Researcher: The target is the KEOPS complex Pcc1-like subunit from Methanomicrobiales.
Target sequence: MKQVRGLIATTHVDAPGVAASLAPDNLTGMTTTADGNLVTTVIESTQLRSVIASVDDYLMNLAIADEAITLPHENQGKSQPKGIKKVQS
Starting binder sequence, the first reference: SNFYKRFRRMMLEVRYENGNRIVVDVRAGSRGPSPTATLTKPEPLSEEEKEEIAEAVAMEADRFPPVFGEFVENIEEIKAEVARKVLELLNQ

Folding the sequences together gives this model.
């Protein structure tokens, strides 16, 4: 039987908060943990397409959680775009 | 909104019963995401395995994307590098 595993790791100021906000959406085969500033999610299935779909759902939920936790601090008058792109790697 | 700054790792692994195994692993690096790919093939790859490996590559490359799309200026370079690494492995 084929085994498929996905892992996504991200850092957050409030990693436990992000992990807790994501936990209600976790399906069977998904495990989200927080350690220090790191949130790690492991997704396991026997089907590649199931892992892909779960990763897509997870990344969407992560983006929402990250915006909800981080955005108020960044947008509350500390910095304004001055023609500089927000997207920089 | 700043996925790059939060991103540390995205990894996809497929293990087949015959011992064939692909890992596509993208980690944060000082110059942006740094992809690697590892292929273990004690058996010849079937056409189905090759297709799944190609899909795994696409998954890694595409998943930085639409949620953070306006913020991911080098996504096409990452996609190309992952694709190159997997094609090298598939052509062994």
């Amino acid at each position: 039987m084929k085994q498929v595993r996905g892992l996504i790791a991200t850092t957050h100021v409030d990693a436990p908060g992000v992990a807790a906000s994501l936990a209600p959406d976790n399906l069977t085969g998904m495990t989200t943990t927080a350690d220090g500033n790191l949130v790690t999610t492991v997704i396991e299935s026997t089907q590649l397409r199931s892992v892909i779909a779960s990763v897509d759902d997870y990344l969407m939920n992560l983006a929402i959680a990250d915006e909800a936790i981080t955005l108020p601090h960044e947008n509350q008058g500390k910095s304004q775009p001055k023609g500089i792109k927000k997207v920089q790697s | 909104s700043n996925f790059y700054k939060r991103f540390r790792r995205m990894m996809l692994e497929v293990r087949y019963e015959n011992g064939n195994r692909i890992v596509v692993d993208v980690r944060a690096g000082s110059r942006g995401p740094s992809p690697t790919a590892t292929l273990t093939k004690p058996e010849p790859l079937s056409e189905e395995e090759k297709e799944e490996i190609a899909e795994a590559v696409a998954m890694e490359a595409d998943r930085f994307p639409p949620v953070f799309g306006e913020f991911v200026e080098n996504i096409e370079e990452i996609k190309a590098e992952v694709a190159r690494k997997v094609l090298e492995l598939l052509n062994q």
The structures are computed models, and every change in binding discussed here is a prediction, not a measurement. The first step is Tyr16Leu, on the binder's first strand. What does removing the aromatic ring do?

Modeller: It is predicted to destabilize the complex by a wide margin, so the starting design stays the reference. Tyr16 packs against the target's Lys2, whereas Leu16 hardly reaches it. The binder's Met59 also loses its packing on the target's Ile52. A likely reason is that the smaller side chain covers less of Lys2.

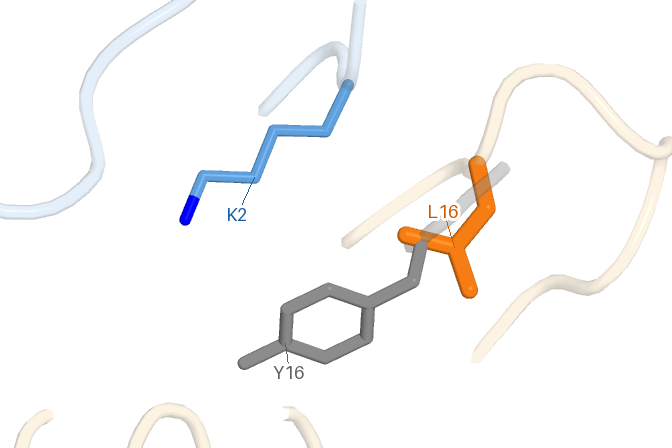
Tyr16Leu near the target's Lys2, with the old side chain in gray, the new one in orange and the target in blue. Throughout, dashed lines are the polar contacts of just the one model drawn; a bond that most other predictions lack is treated as absent in the text.

Researcher: Next come two replacements together: Glu13Lys on the first strand, which reverses a charge, and Glu55Asp on the second helix, which keeps the charge but shortens the side chain.

Modeller: The pair is predicted to destabilize the complex strongly, and the reference is unchanged. In the reference, Glu13 pairs with the target's Arg5 through both a backbone hydrogen bond and a salt bridge, and Glu55 forms a salt bridge with the target's Arg49. The variant's pose is too uncertain to read new contacts from. Lys13 would probably repel Arg5, since both are positive, but the two effects can't be separated.

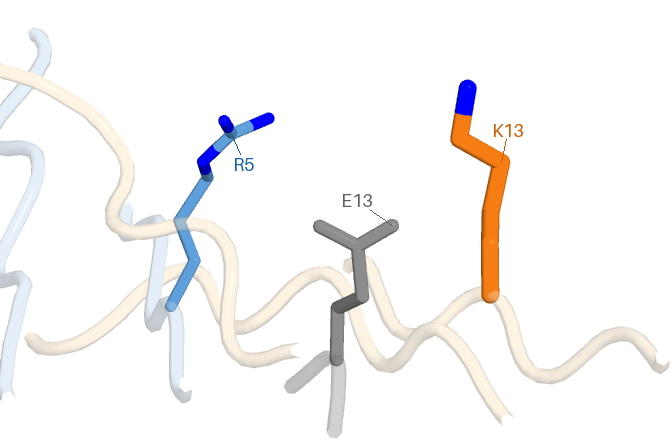
Glu13Lys near the target's Arg5, with the variant laid onto the earlier design's pose.

Researcher: The next step stays on the first strand and swaps two neighbouring arginines: Arg8Lys and Arg9Met. One keeps its positive charge and the other loses it.

Modeller: Together they are predicted to leave stability about where it was, so neither is carried forward. Lys8 keeps the backbone hydrogen bond to the target's Ala9 and the packing on Ala9, Thr11 and Leu38. Met9 keeps its own backbone bond to Ala9 and its packing on Leu7. The unchanged contacts probably explain the flat result.

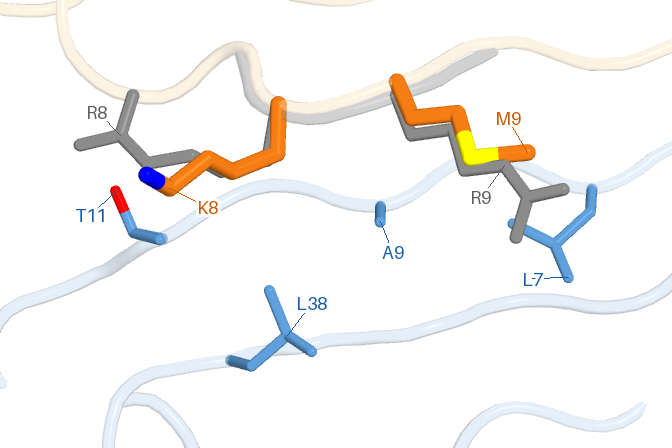
Arg8Lys and Arg9Met near the target's Leu7, Ala9, Thr11 and Leu38.

Researcher: Now Ser1Lys, in the loop at the binder's start, is combined with Val14Glu on the first strand. Both introduce a charge.

Modeller: This combination is predicted to destabilize the complex, and the reference stands. Ser1 only grazes the target's Glu67, and Lys1 finds no steady contact. Val14 packs on Lys2 and Val4; Glu14 instead forms a salt bridge with Lys2 and packs on Val4 and Leu48. Elsewhere, Pro65 gains packing, but Met59 loses Ile52 and Arg63 loses its salt bridge with Asp56. A charged group may suit nonpolar Val4 and Leu48 poorly, although the steps are not separated.

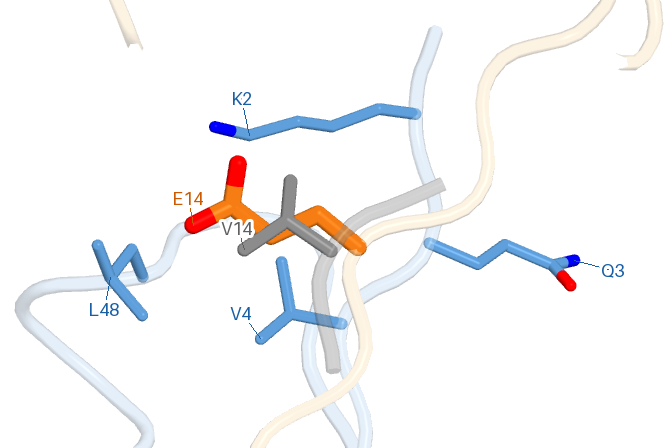
Val14Glu near the target's Lys2, Gln3, Val4 and Leu48.

Researcher: What about two nonpolar exchanges on that strand, Met10Ile and Met11Leu?

Modeller: No real change in stability is predicted, so the methionines remain in the reference. Residue 10 touches the target only lightly either way, though Ile10 no longer reaches Leu59. Leu11 preserves both the backbone hydrogen bond to Leu7 and the packing on it. Exchanging one nonpolar side chain for another probably alters little here.

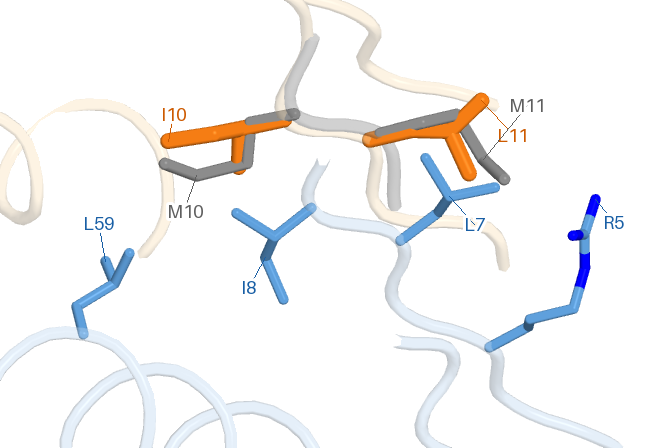
Met10Ile and Met11Leu near the target's Arg5, Leu7, Ile8 and Leu59.

Researcher: The following step moves to the second helix: Glu60Tyr, an acid replaced by a large aromatic residue.

Modeller: This one is predicted to stabilize the complex, and Tyr60 enters the reference. Glu60 has no steady contact with the target. Tyr60 packs on Gly6 and Ile52, and its side chain hydrogen-bonds to the backbone of Leu7. Nearby, Met59 gains Leu48 and Arg63 gains Val55, while Leu12 gives up Leu48. Tyrosine probably helps by offering both a broad nonpolar ring and a polar hydroxyl.

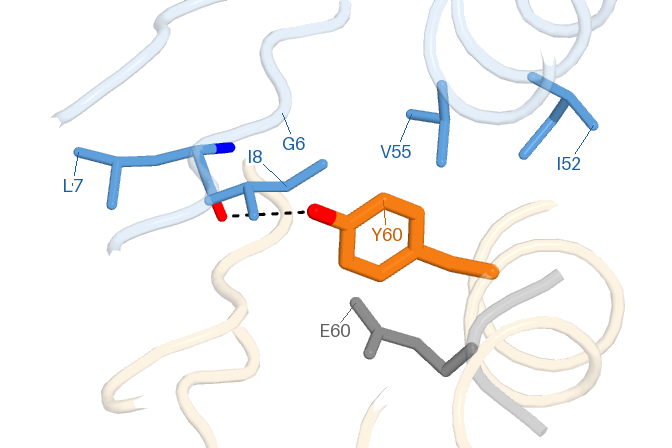
Glu60Tyr near the target's Gly6, Leu7, Ile8, Ile52 and Val55.

Researcher: With Tyr60 in place, consider Arg6Tyr on the first helix together with Leu12Met on the first strand.

Modeller: The two are predicted to destabilize the complex severely, and the reference doesn't move. Arg6 has a backbone hydrogen bond to the target's Thr11, packs on His12 and Asp66, and forms a salt bridge with Asp66. Tyr6 holds none of these steadily. Leu12 has only slight contact with Val4 and Arg5, and Met12 has none that lasts. The binder also shifts, costing Phe3, Arg8 and Arg9 some packing. Losing the positive charge opposite Asp66 is a plausible cause, but the pair was not split.

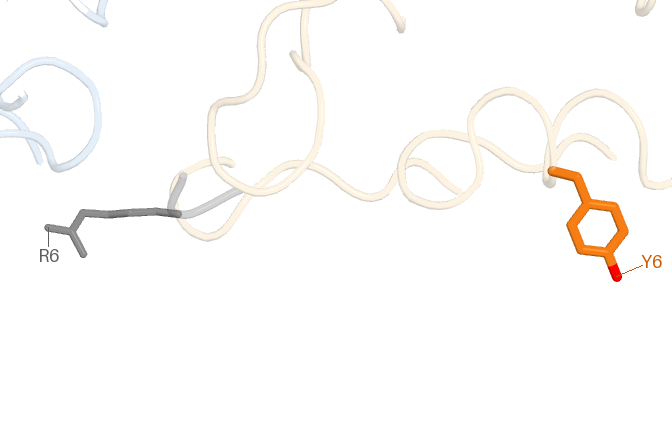
Arg6Tyr, with the old binder laid onto the new pose; no target residue is close enough to be drawn.

Researcher: Two acids are replaced next: Glu17Leu, in the loop after the first strand, and Glu52Phe, on the second helix.

Modeller: A large destabilization is predicted, so both glutamates stay in the reference. Glu17 packs on the target's Met1, and its side chain hydrogen-bonds to that residue's backbone; Leu17 has no steady contact. Glu52 gives up a salt bridge with Lys2, and Phe52 packs on Arg49 and Ile52 instead. The pose shifts, and Phe3 and Arg6 lose packing. Neither new side chain can replace the lost polar contacts, which may be why the pair fails, but their shares are unknown.

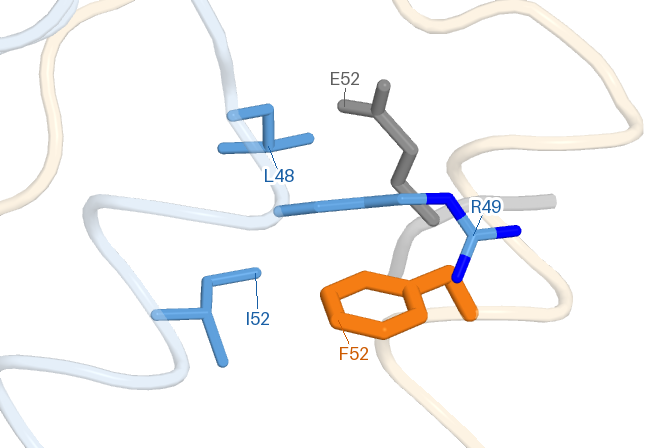
Glu52Phe near the target's Leu48, Arg49 and Ile52, with the old binder laid onto the new pose.

Researcher: Now a single replacement on the first strand, Arg15Thr, which trades a long charged side chain for a short polar one.

Modeller: Stability is predicted to hold roughly level, and Arg15 is retained. Both residues make the same backbone hydrogen bond to the target's Gln3, with no other contact listed for either. The side chain therefore appears to matter little here.

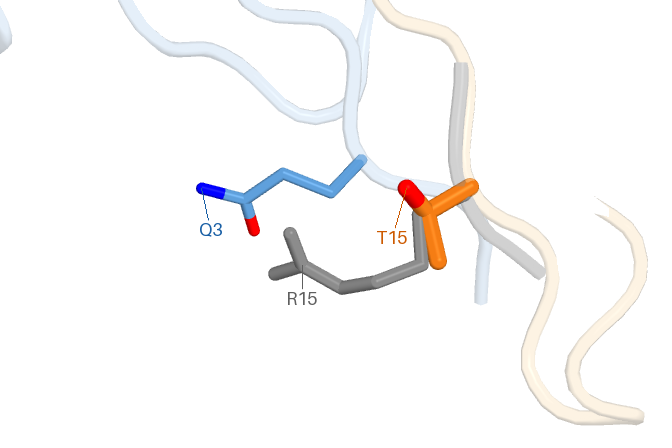
Arg15Thr near the target's Gln3.

Researcher: Position 17 returns, this time as Glu17Asp. The negative charge stays, on a shorter side chain.

Modeller: The complex is predicted to be about as stable as before, so Glu17 is kept. Asp17 still packs on Met1 and hydrogen-bonds to its backbone through the side chain, and it adds a backbone-to-backbone bond there. Lys5 gains a backbone hydrogen bond to Thr11, while Phe3 loses packing on Leu62. Keeping the acid probably preserves the main contact.

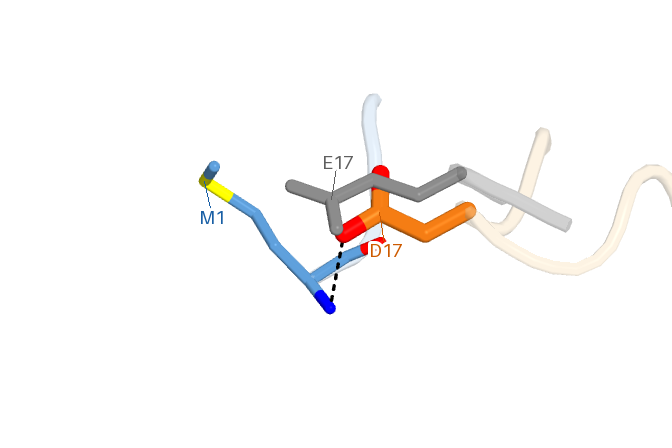
Glu17Asp near the target's Met1.

Researcher: Then Met10Val on the first strand comes with Pro66Thr in the loop beyond the second helix.

Modeller: Little change is predicted, and the reference remains as it was. Val10 packs on the target's Ile8 just as Met10 does, and residue 66 lacks steady contact in both forms. Other contacts do change: Glu17 trades its side-chain hydrogen bond to Met1 for a backbone one, Arg6 loses packing on Asp66, and Glu55 loses its salt bridge with Arg49. The contacts don't show why those losses carry no visible cost.

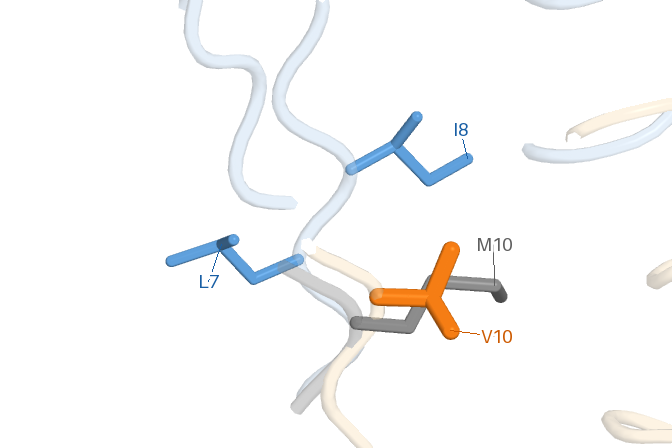
Met10Val near the target's Leu7 and Ile8.

Researcher: What follows from Tyr60Asn on the second helix, which keeps a polar group but removes the ring?

Modeller: It is predicted to destabilize the complex, so Tyr60 stays. Asn60 has no steady contact, losing the packing on Gly6 and Ile52 and the hydrogen bond to Leu7's backbone. The pose shifts too: Met10 gains Leu59 and Leu12 gains Leu48, while Arg6 loses His12 and Met59 loses Leu48. Asparagine is probably too small to replace the tyrosine's contacts.

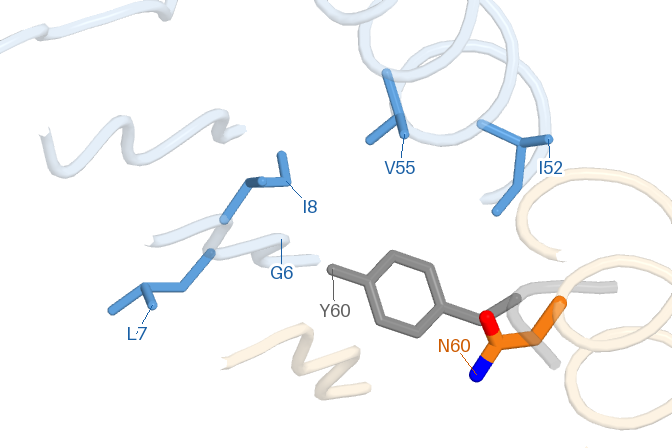
Tyr60Asn near the target's Gly6, Leu7, Ile8, Ile52 and Val55.

Researcher: Two first-strand replacements seen earlier now appear together: Met11Leu and Arg15Thr.

Modeller: As a pair they are predicted to stabilize the complex, and both join the reference. Yet their direct contacts are unchanged: Leu11 still bonds to and packs on Leu7, and Thr15 keeps its backbone bond to Gln3. The gains appear on the second helix, where Tyr60 adds packing on Val55 and Arg63 on Leu59. Arg15Thr alone made little difference, as did Met11Leu alongside Met10Ile, so the contacts don't settle where the benefit comes from.

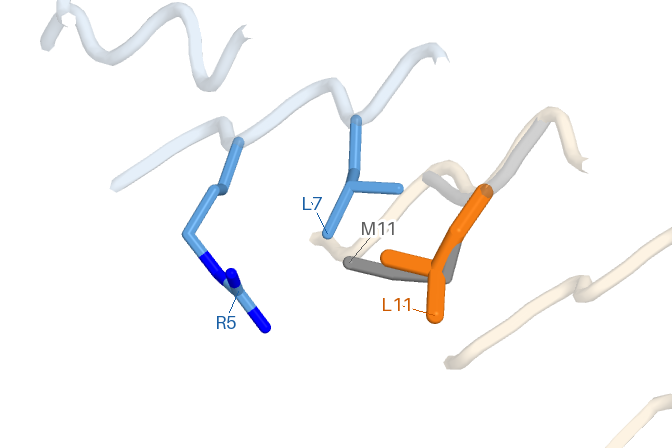
Met11Leu near the target's Arg5 and Leu7.

Researcher: From that new reference, Thr15Asp puts a negative charge at the same strand position.

Modeller: Stability is predicted to stay much the same, and Thr15 is kept. Asp15 makes the same backbone hydrogen bond to Gln3. As with arginine and threonine, the side chain itself shows no contact, which probably explains the tolerance.

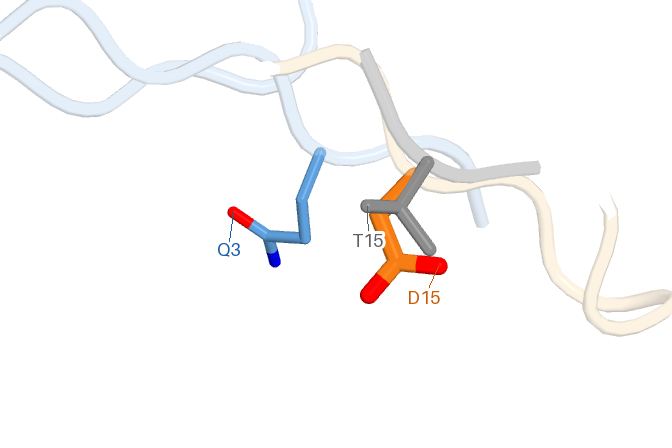
Thr15Asp near the target's Gln3.

Researcher: Next are Phe7Met, in the loop between the first helix and first strand, and Glu55Lys, a charge reversal on the second helix.

Modeller: The pair is predicted to be nearly neutral, so the reference is unaltered. Met7 keeps packing on the target's Ile8 and Thr10 but loses Leu59, which Phe3 now packs against. Lys55 still packs on Leu48 but no longer has the salt bridge with Arg49. Arg63 exchanges Leu59 for Asp56. The retained nonpolar contacts may offset the losses, though opposing effects could also be hidden in the pair.

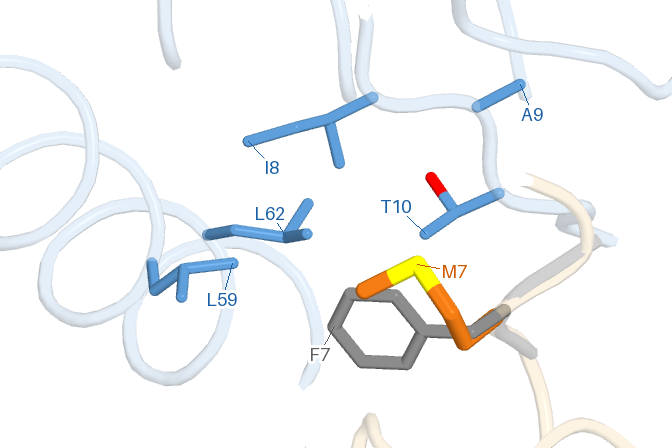
Phe7Met near the target's Ile8, Ala9, Thr10, Leu59 and Leu62.

Researcher: Position 60 comes up again with Tyr60Leu, which is nonpolar but has no ring or hydroxyl.

Modeller: This replacement is predicted to destabilize the complex, and Tyr60 remains. Leu60 has no steady contact, so the packing on Gly6, Ile52 and Val55 goes, along with the hydrogen bond to Leu7's backbone. Phe7 also loses Ile8, Thr10 and Leu59, despite small gains by Arg8, Leu12 and Arg63. Nonpolar character alone is apparently not enough here.

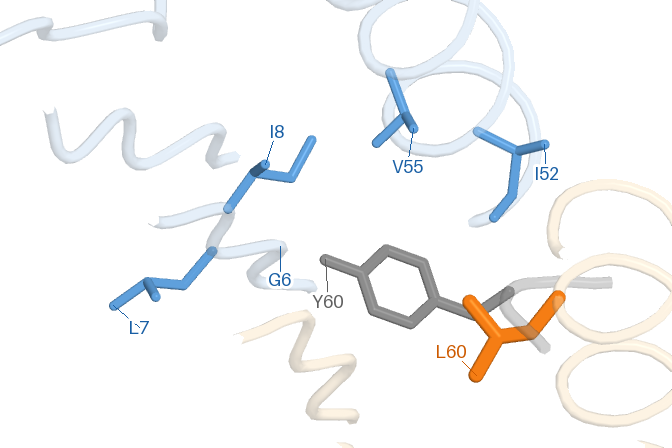
Tyr60Leu near the target's Gly6, Leu7, Ile8, Ile52 and Val55.

Researcher: And Arg9Phe, which puts an aromatic side chain on the first strand?

Modeller: It is predicted to leave stability essentially unchanged, so Arg9 stays. Phe9 keeps the backbone hydrogen bond to Ala9 and the packing on Leu7, and adds packing on Ala9. Arg63 swaps Leu59 for Asp56. The shared backbone bond probably accounts for much of the tolerance.

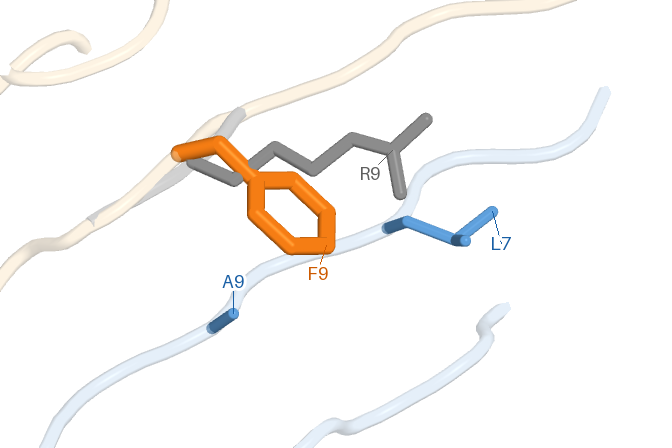
Arg9Phe near the target's Leu7 and Ala9.

Researcher: The next step is Val14Ser, also on the first strand, a small polar residue in place of a nonpolar one.

Modeller: It is predicted to destabilize the complex, and Val14 is retained. Val14 packs on the target's Val4, while Ser14 makes only faint contact with Lys2, Gln3 and Val4. Phe7 loses Ile8, Thr10 and Leu59, though Arg8, Glu17 and Val67 each gain a contact. Serine is smaller and more polar, so it probably covers Val4 less well.

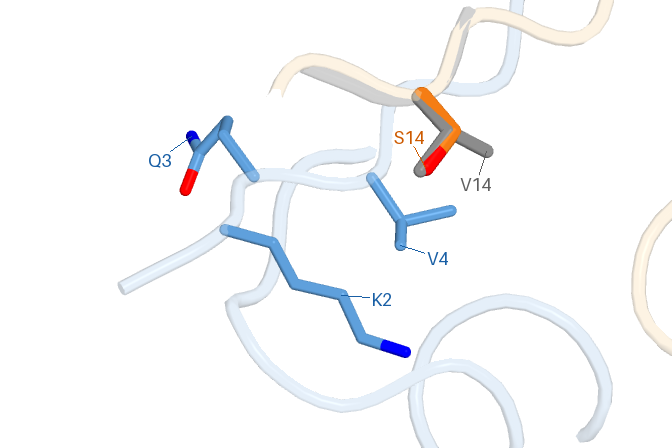
Val14Ser near the target's Lys2, Gln3 and Val4.

Researcher: Which design ends as the best?

Modeller: It is the reference carrying Glu60Tyr, Met11Leu and Arg15Thr, predicted to be far more stable in complex than the starting design.
Final binder sequence: SNFYKRFRRMLLEVTYENGNRIVVDVRAGSRGPSPTATLTKPEPLSEEEKEEIAEAVAMYADRFPPVFGEFVENIEEIKAEVARKVLELLNQ

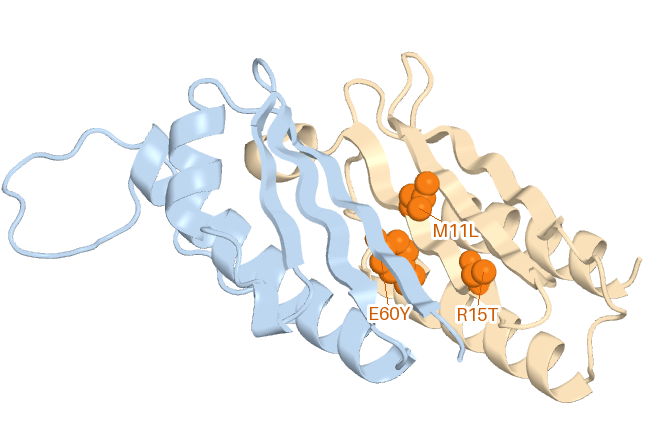
The whole final complex, with the target in pale blue, the binder in pale orange and the side chains that differ from the start as orange spheres.

Researcher: What does this target want from a binder?

Modeller: The predictions favor a first strand that pairs backbone to backbone with the target's Gln3 to Ala9 stretch, and a second helix that covers Leu48, Ile52 and Val55. At position 60 they favor tyrosine; glutamate, asparagine and leucine all do worse. Position 14 favors nonpolar valine over serine, and probably over glutamate, which was tried only in a pair. Position 16 favors tyrosine over leucine, against Lys2.

Charge matching also looks valuable: Arg6 facing Asp66, Glu13 facing Arg5, Glu52 facing Lys2, and an acid at 17 near Met1. Their losses were modelled only in pairs, so each one's weight is uncertain. Positions 8, 9, 10, 11 and 15 tolerate varied side chains while the strand pairing holds. What the predictions advise against is shrinking Tyr60 or Tyr16, making position 14 polar, or giving up those charged contacts without a replacement.